Designing a minibinder against a putative Corynebacterium acetyltransferase

The surface that this binder covers runs from an exposed strand edge, with a helix beside it, across a set of loops containing prolines and aromatic residues. It belongs to a putative acetyltransferase from Corynebacterium. All structures and changes in binding described here were computed, and none was measured.

Target sequence: MTRDDYPDVARIHQAGLNTGNGAYEASPVTWEEFVDKKIPELCFVAEDEGTILGWVALMPFYHRPSLTGFLEDSIYIDPAASGRGVGTALLEHSAAKAKEWGAWTITGWIFEDNSASQALHAKAGFRKVGTLQRHGWMDYGPWSDRYRQCAIYEKLL

Starting binder, 73 residues: GLTFRSNADNPLLVIRFLDKRAKLDAENPIVKLNMKRAREHFGMTIEEFADKMKEKFGATEEEYQEYKKILEE

Predicted complex (target, then binder):
């Protein structure tokens, strides 16, 4: 993933956010904000013949030094590429690279209403830890004006 | 077929991230391991990086000066 990839990364991100099941934010951050938080060696685009089909980015879950190997994923697949196994492949690739990097856990924080992302994480070997009942307040999309339930997934490396 | 590309070849992003983590805990084993790997992988001079950082990786002049400062520490 490079700066030149970011228009496609942001486009795919926006498509996920437009469903209301992507994240609490309604729009992507800037490239500068993205690379400030994400681990560069663990941000991947999946590409087929020059077409970006999806991306995954890993970041430290906490700022505490003892948790440097405890990561969180963000994963988004172009809707036009859905059903091709791209998401599973991205999660599996990022997990293998995160292990080499020295990480020991990847977590996924997924709206309970996002059955596709939950199924994707389960297929990639993540275990459902539980569901938070009032994780955050949603202010856009089909779930506006309510608390969201958030499923927590983990994969040990 | 499906291929994967990362930011692992961008020395500014890699070194900047690891430097921030080292400032939190200089003895962190993951940070030390990956800083060693990054220095070995990017073992070119600062002058060799100038055009590569700006042209290939889209670094601004300010970002290049930050990278240079980190390497000189």
């Amino acid at each position: 993933m490079t700066r030149d990839d970011y228009p496609d990364v942001a486009r795919i991100h926006q498509a996920g956010l437009n469903t209301g099941n992507g994240a609490y934010e309604a729009s992507p951050v800037t490239w500068e904000e993205f690379v400030d938080k994400k681990i560069p060696e663990l941000c991947f685009v999946a590409e087929d013949e020059g077409t970006i089909l999806g991306w995954v980015a890993l970041m430290p879950f906490y700022h505490r030094p003892s948790l440097t190997g405890f990561l969180e994923d963000s994963i988004y697949i172009d809707p036009a590429a859905s059903g091709r196994g791209v998401g599973t492949a991205l999660l599996e690739h990022s997990a293998a690279k995160a292990k080499e990097w020295g990480a020991w856990t990847i977590t996924g924080w997924i709206f309970e209403d996002n059955s596709a992302s939950q199924a994707l994480h389960a297929k990639a070997g993540f275990r459902k830890v539980g569901t938070l009942q009032r994780h955050g307040w949603m202010d856009y999309g089909p779930w506006s004006d309510r608390y969201r339930q958030c499923a927590i997934y983990e994969k040990l490396l | 077929g499906l291929t994967f590309r990362s930011n692992a070849d961008n020395p500014l992003l890699v070194i900047r991230f690891l430097d921030k983590r080292a400032k939190l805990d200089a003895e962190n084993p993951i940070v030390k391991l990956n800083m060693k790997r990054a220095r070995e992988h990017f073992g070119m001079t600062i002058e060799e990086f100038a055009d590569k950082m700006k042209e290939k990786f889209g670094a601004t002049e300010e970002e290049y000066q930050e990278y240079k400062k980190i390497l000189e520490e």

In the starting model, binder residues 3 to 5 formed a short strand paired with the target's Val45 to Glu47. The binder's first helix lay over target Pro40 and Pro60, and the following loop and second helix reached target Thr68 and Trp101. Each round made swaps in the working design, the best binder up to that point, and was judged against it.

Round 1 tried F17L, and predicted binding was greatly reduced. Binder Phe17 had rested against target Lys38, Ile39, Pro40, Pro60 and Trp101. The variant could not be placed reliably, so its contacts are unknown, but leucine probably could not cover this patch as a broad aromatic ring did. Phenylalanine stayed.

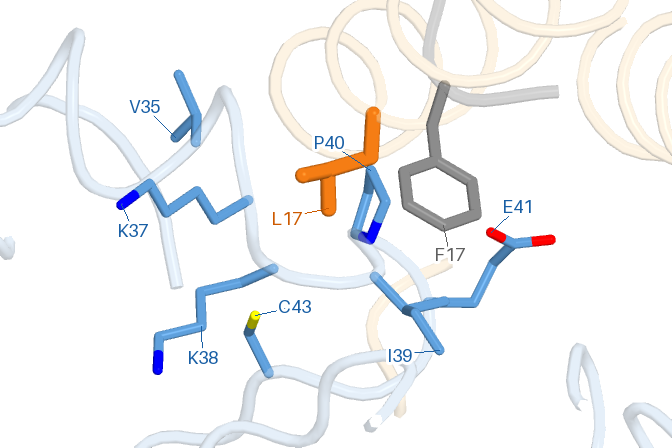
F17L laid onto the earlier design's pose, with the old side chain gray, the new one orange and target residues, including Lys38, Ile39 and Pro40, blue. Here and below, any dashes link polar atoms that lie close in one sampled model; the text follows the consensus of the predictions, so the two can differ.

In round 2, R21Q left predicted binding essentially unchanged. Binder Arg21 had leaned on target Pro60 and hydrogen-bonded to target Thr68, whereas glutamine only grazed them. This suggests that arginine's contacts brought little net benefit. The swap was not adopted.

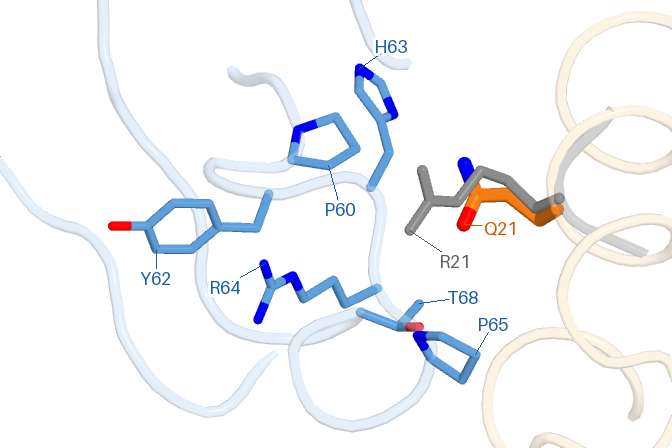
R21Q near target Pro60, Tyr62, His63 and Thr68.

Round 3, K52I+M53F, was computed to be favorable. Both positions lie in the binder's third helix and had no lasting contact with the target before or after, so the interface offers no explanation. The hydrophobic replacements may have helped the binder's own fold. Both entered the working design.

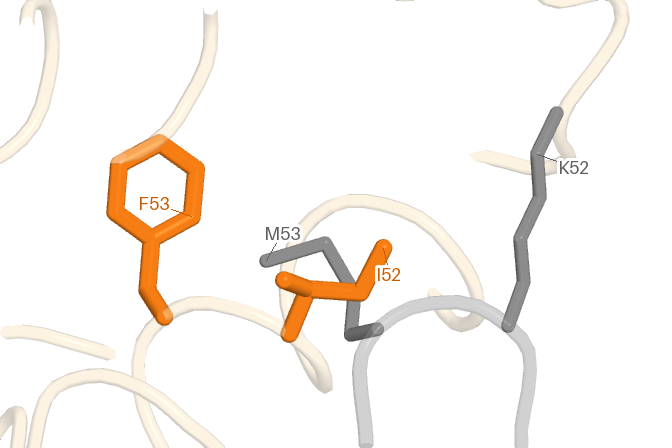
K52I+M53F, with the old binder laid onto the new pose and no target residue near enough to draw.

With L2V+N34Q in round 4, the modelled interaction got much weaker. Near the binder's N-terminus, valine sat against target Asp48 and Leu53, where leucine had touched Ala46. In the second helix, glutamine still touched target Trp101 but lacked asparagine's hydrogen bond to its backbone, perhaps because the extra methylene displaced the amide. Binder Thr3 also lost its side-chain bond to the backbone of target Glu47. Either swap could have been responsible, and neither was kept.

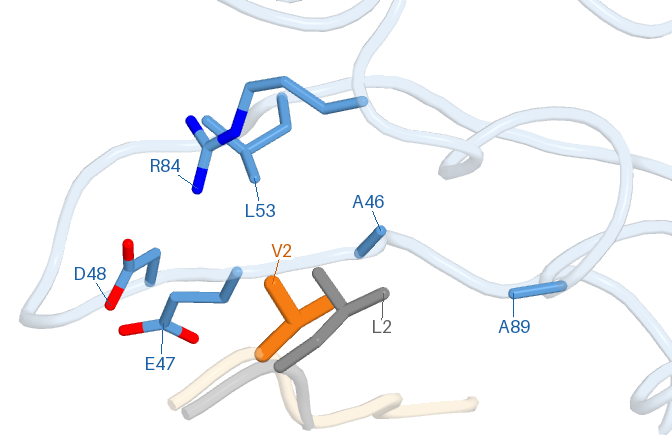
L2V near target Ala46, Asp48 and Leu53.

Round 5 introduced N7G+D19H, and predicted affinity was higher. In the loop after the binder's strand, Asn7 had touched target Met1, Trp31 and Pro40. Glycine gave up that packing, kept the backbone hydrogen bond with target Pro40 and added one with Cys43. Its conformational freedom may suit this loop. Binder position 19, in the first helix, held no contact with the target in either form, but a contribution from it cannot be excluded. Both swaps were carried forward.

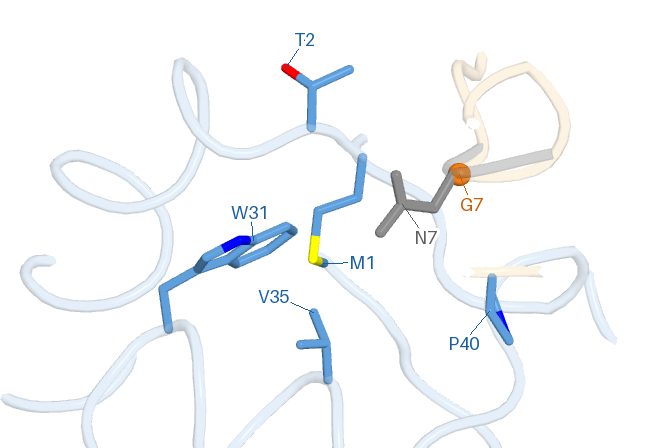
N7G beside target Met1, Trp31 and Pro40.

In round 6, K36H+A50L was predicted to be helpful and joined the working design. These positions, in the binder's second and third helices, did not engage the target before or after. Elsewhere, binder Arg37 settled against target Glu100, while some contacts lapsed, including the bond from binder Gly7 to target Cys43. These shifts do not explain the gain, which may have come from packing within the binder.

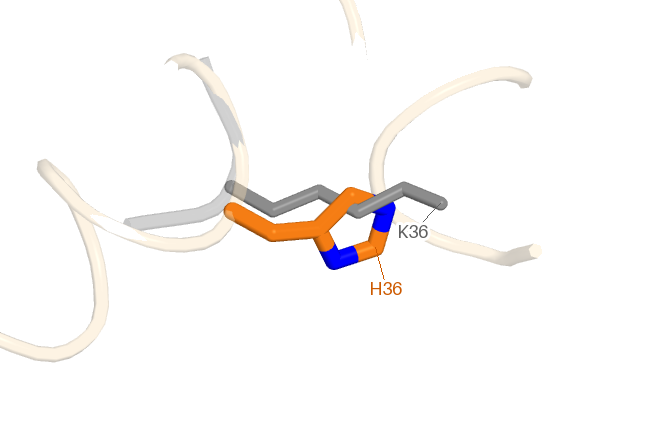
K36H, with no target residue close enough to show.

Round 7 tested S6T, which was computed to be unfavorable. Like serine, threonine in this binder loop bonded to the backbone of target Met1 and touched Phe44, and it added hydrogen bonds to the target backbone at Pro40, Glu41 and Cys43. However, binder Gly7 switched its backbone bond from target Pro40 to Met1, and binder Leu13 left target Trp31. The branched side chain may have strained the loop, outweighing the extra bonds. Serine remained.

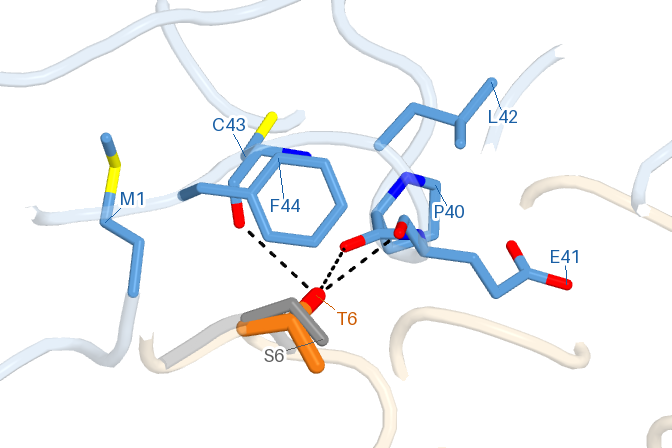
S6T among target Met1, Pro40, Glu41, Cys43 and Phe44.

R37E, in round 8, was predicted to be about harmless, with no clear gain. Arginine in the binder's second helix had formed a salt bridge with target Glu100, which glutamate scarcely reached. Tolerance of a charge reversal suggests that this pairing mattered little, as is common for salt bridges open to water. The working design kept arginine.

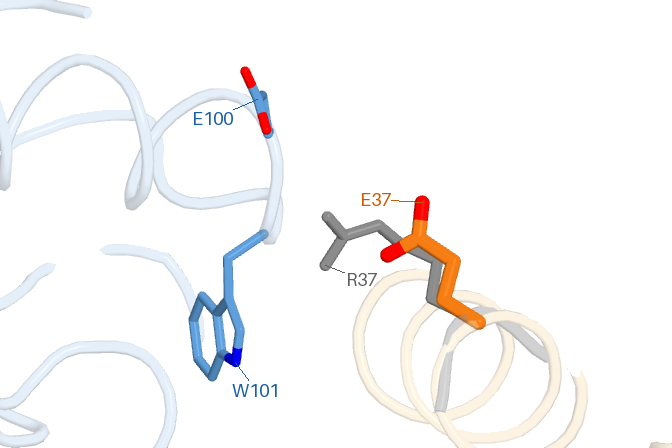
R37E next to target Glu100 and Trp101.

Round 9 combined R5E+N28H, and predicted affinity was far lower. On the binder's strand, Arg5 had formed salt bridges with target Asp5 and Glu47. Glutamate preserved the backbone pairing but lost those bridges and put a negative charge beside target Glu47. In the binder loop, His28 kept asparagine's bond to the backbone of target Pro65 but lost the one to Thr68. Charge repulsion is a plausible cause, although the swaps were not separated. Both were dropped.

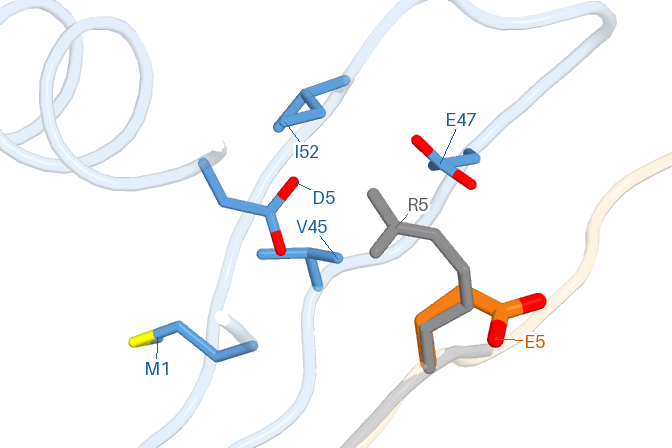
R5E facing target Asp5, Val45 and Glu47.

In round 10, R5K+G7N was predicted to be very harmful. Lysine retained the salt bridges to target Asp5 and Glu47, and the restored asparagine bonded to the backbone of target Met1 and Pro40, so the local contacts do not explain the result. Farther away, binder Thr3 lost its side-chain bond to target Glu47, and binder Leu13 and Phe17 parted from target Trp31 and Lys38, respectively. The pair may have shifted how the binder sat, and it was discarded.

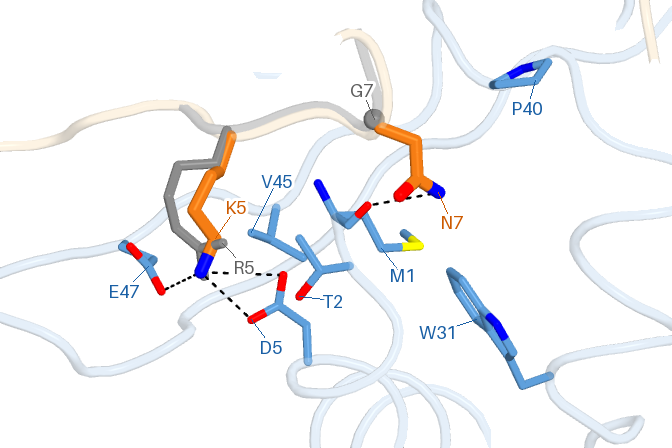
R5K+G7N with target Met1, Asp5, Pro40 and Glu47.

The modelled interaction got weaker with V14I+K20R in round 11. In the binder's first helix, isoleucine added target Pro40 to valine's contact with Glu41, and arginine reproduced lysine's hydrogen bond and salt bridge to target Asp36. Meanwhile binder Gly7, Leu13 and Phe17 lost their respective contacts with target Pro40, Trp31 and Lys38, though other contacts appeared. The larger side chains may have nudged the helix aside. Neither was retained.

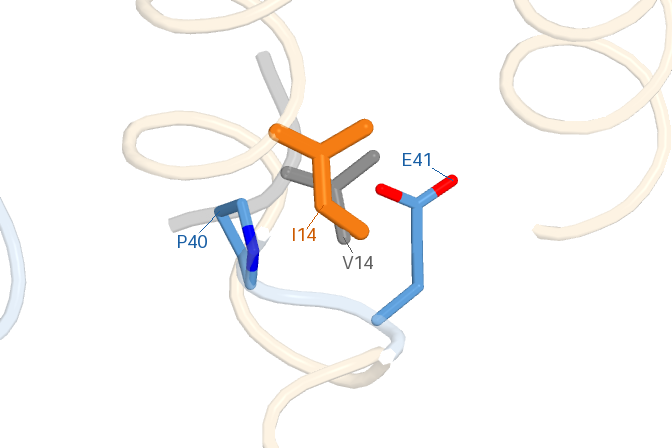
V14I beside target Pro40 and Glu41.

Round 12 brought R21T+I30Y, and predicted binding was sharply reduced. Binder Arg21, which by then touched target Pro60 and bonded to His63, gave way to a threonine with no lasting contact. In the binder's second helix, Ile30 had nestled among target Thr68, Trp101, Gly102 and Trp104, but tyrosine reached only Gly102 and Trp104. Binder Asn34 also lost its bond to the backbone of target Trp101. The ring may have been too bulky, although threonine could share the blame. The pair was set aside.

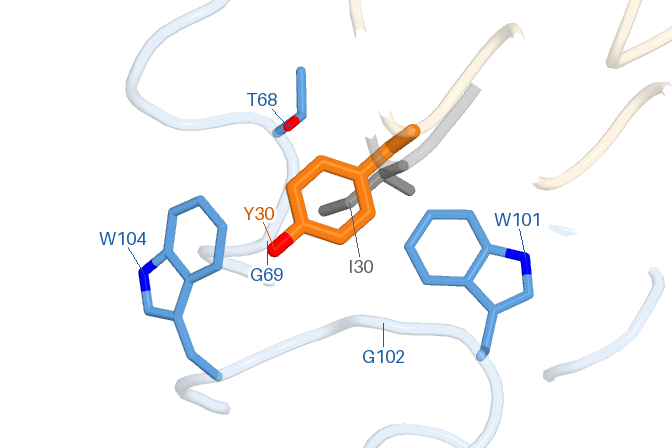
I30Y among target Thr68, Trp101, Gly102 and Trp104.

For L2Y+D25E in round 13, predicted affinity was lower. Tyrosine traded leucine's contact with target Ala46 for Asp48, Leu53, Val86, Ala89 and a bond to the Gly85 backbone. Glutamate in the binder loop touched target Pro65 just as aspartate had. As in round 4, replacing binder Leu2 coincided with loss of the neighboring Thr3 side-chain bond, hinting that leucine helps seat the strand, though neither round isolated it. The working design stayed as it was.

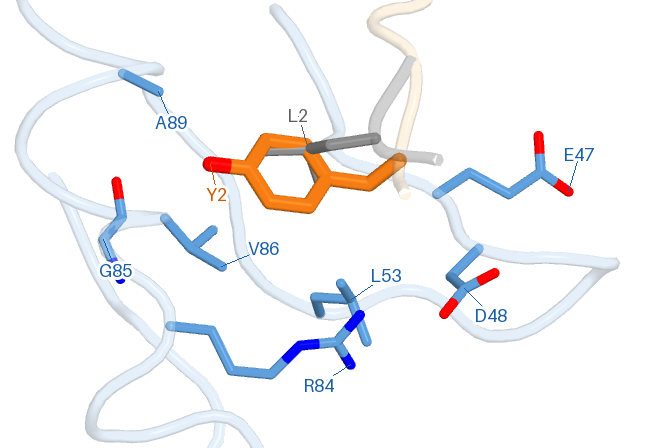
L2Y near target Asp48, Leu53, Gly85, Val86 and Ala89.

Round 14, F4I+F17V, was computed to be strongly unfavorable. On the binder's strand, isoleucine kept phenylalanine's contacts with target Ala46, Ala89, Leu90 and His93 and added Phe44. Binder Val17 held only target Pro40, losing Lys38, Ile39 and Pro60, and backbone bonds from binder Arg5 and Gly7 to target Met1 and Pro40 also disappeared. Given round 1, shrinking position 17 probably contributed, while the cost of F4I remains unknown. Both phenylalanines stayed.

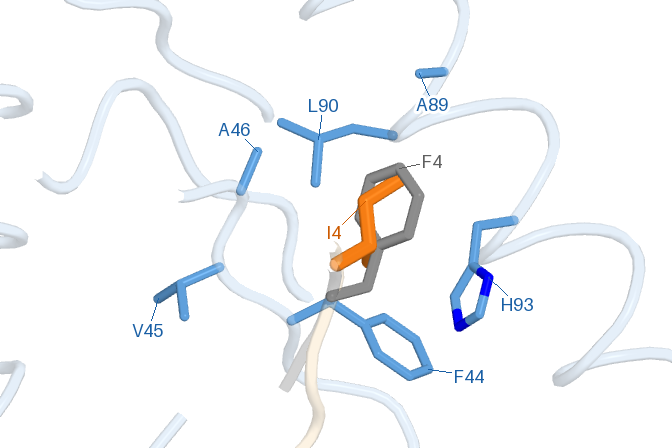
F4I against target Phe44, Ala46, Ala89, Leu90 and His93.

In round 15, R21L improved predicted binding. Arginine's contacts with target Pro60 and His63 were replaced by leucine lying against target Tyr62, Thr68 and Trp101. Since glutamine had made no real difference here, removing the charge was probably insufficient, and the benefit more likely came from setting a nonpolar side chain against aromatic rings. Leucine became part of the working design.

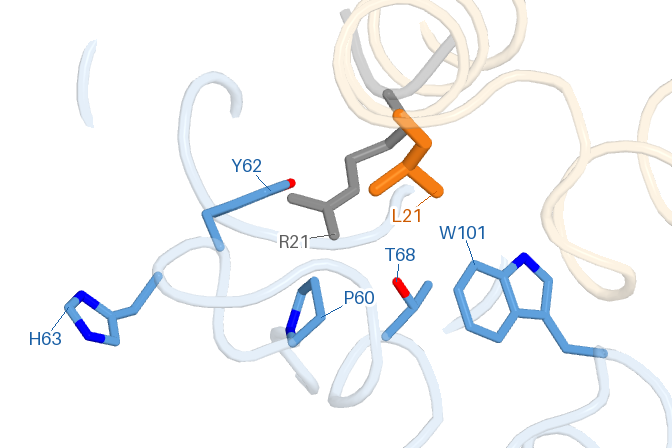
R21L among target Pro60, Tyr62, His63, Thr68 and Trp101.

Round 16 paired L24W+N34A, which was predicted to be harmful. At the end of the binder's first helix, tryptophan touched target Pro60 and His63 in place of leucine's partner, Tyr62. Alanine lost both the packing and the hydrogen bond that binder Asn34 had made with target Trp101, and binder Leu21 slipped off target Thr68. The same hydrogen bond vanished in rounds 4 and 12, which suggests that it matters, though other changes accompanied each loss. Neither swap was taken up.

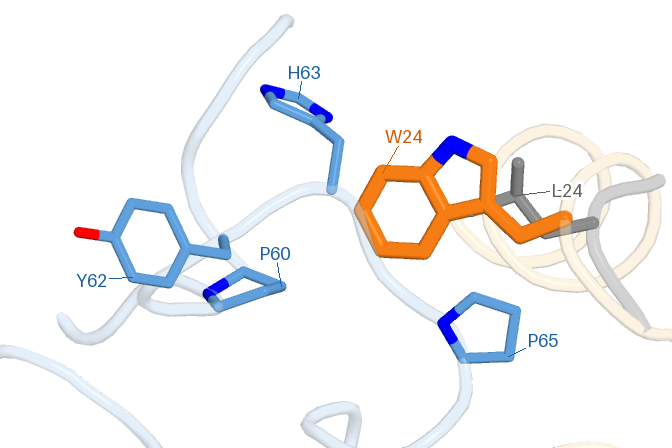
L24W near target Pro60, Tyr62, His63 and Pro65.

With F4S+L21M in round 17, the modelled interaction became far weaker. Serine hydrogen-bonded to target His93 but vacated the hydrophobic patch of target Ala46, Ala89 and Leu90. Methionine kept target Trp101 while losing Tyr62 and Thr68. Both swaps gave up nonpolar packing, which probably accounts for the drop, and both were rejected.

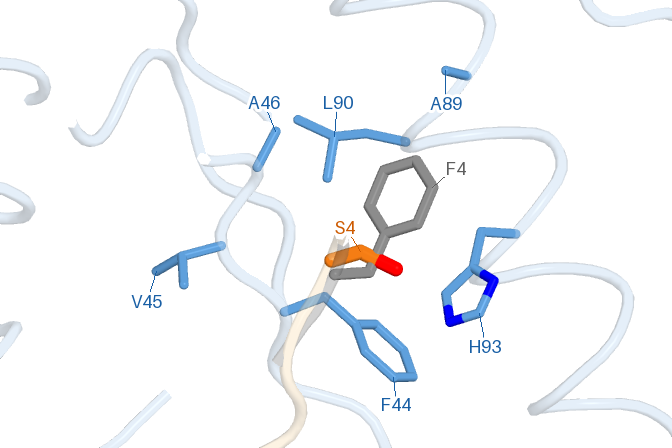
F4S facing target Ala46, Ala89, Leu90 and His93.

The best design overall was the one from round 15, carrying N7G+D19H+R21L+K36H+A50L+K52I+M53F. Its predicted binding was greatly improved over the start, and its interface was modelled with confidence.

Final binder: GLTFRSGADNPLLVIRFLHKLAKLDAENPIVKLNMHRAREHFGMTIEEFLDIFKEKFGATEEEYQEYKKILEE

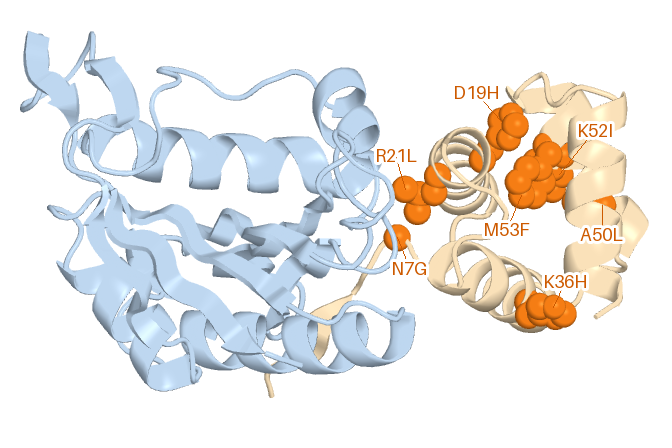
The whole final complex, with the target pale blue, the binder pale orange and the side chains that differ from the start as orange spheres.

Against this target, the predictions favor a short binder strand paired with the target's Val45 to Glu47, supported by closely fitted hydrophobic side chains. Single swaps give the clearest evidence: they favor aromatic Phe17 on the binder over target Pro40 and Pro60, nonpolar Leu21 against target Tyr62 and Trp101, and serine over threonine at binder position 6. Paired swaps point less certainly to binder Leu2 on target Ala46, binder Phe4 on the patch around target Leu90, and binder Arg5 between target Asp5 and Glu47. They likewise support a flexible Gly7 in the binder, along with its aliphatic Ile30 and hydrogen-bonding Asn34 beside target Trp101. Hydrophobic swaps in the binder's third helix were also predicted to help without touching the target.

The predictions argue against smaller side chains at binder position 17 and, more tentatively, against a small polar residue at 4, an acid at 5, a bulky ring at 30, or loss of the hydrogen bond from 34. The charge at binder position 37 appeared dispensable. Added contacts often came with lower predicted affinity when established ones were lost, so the favored side chain is one that fits its own site and leaves the rest of the interface in place.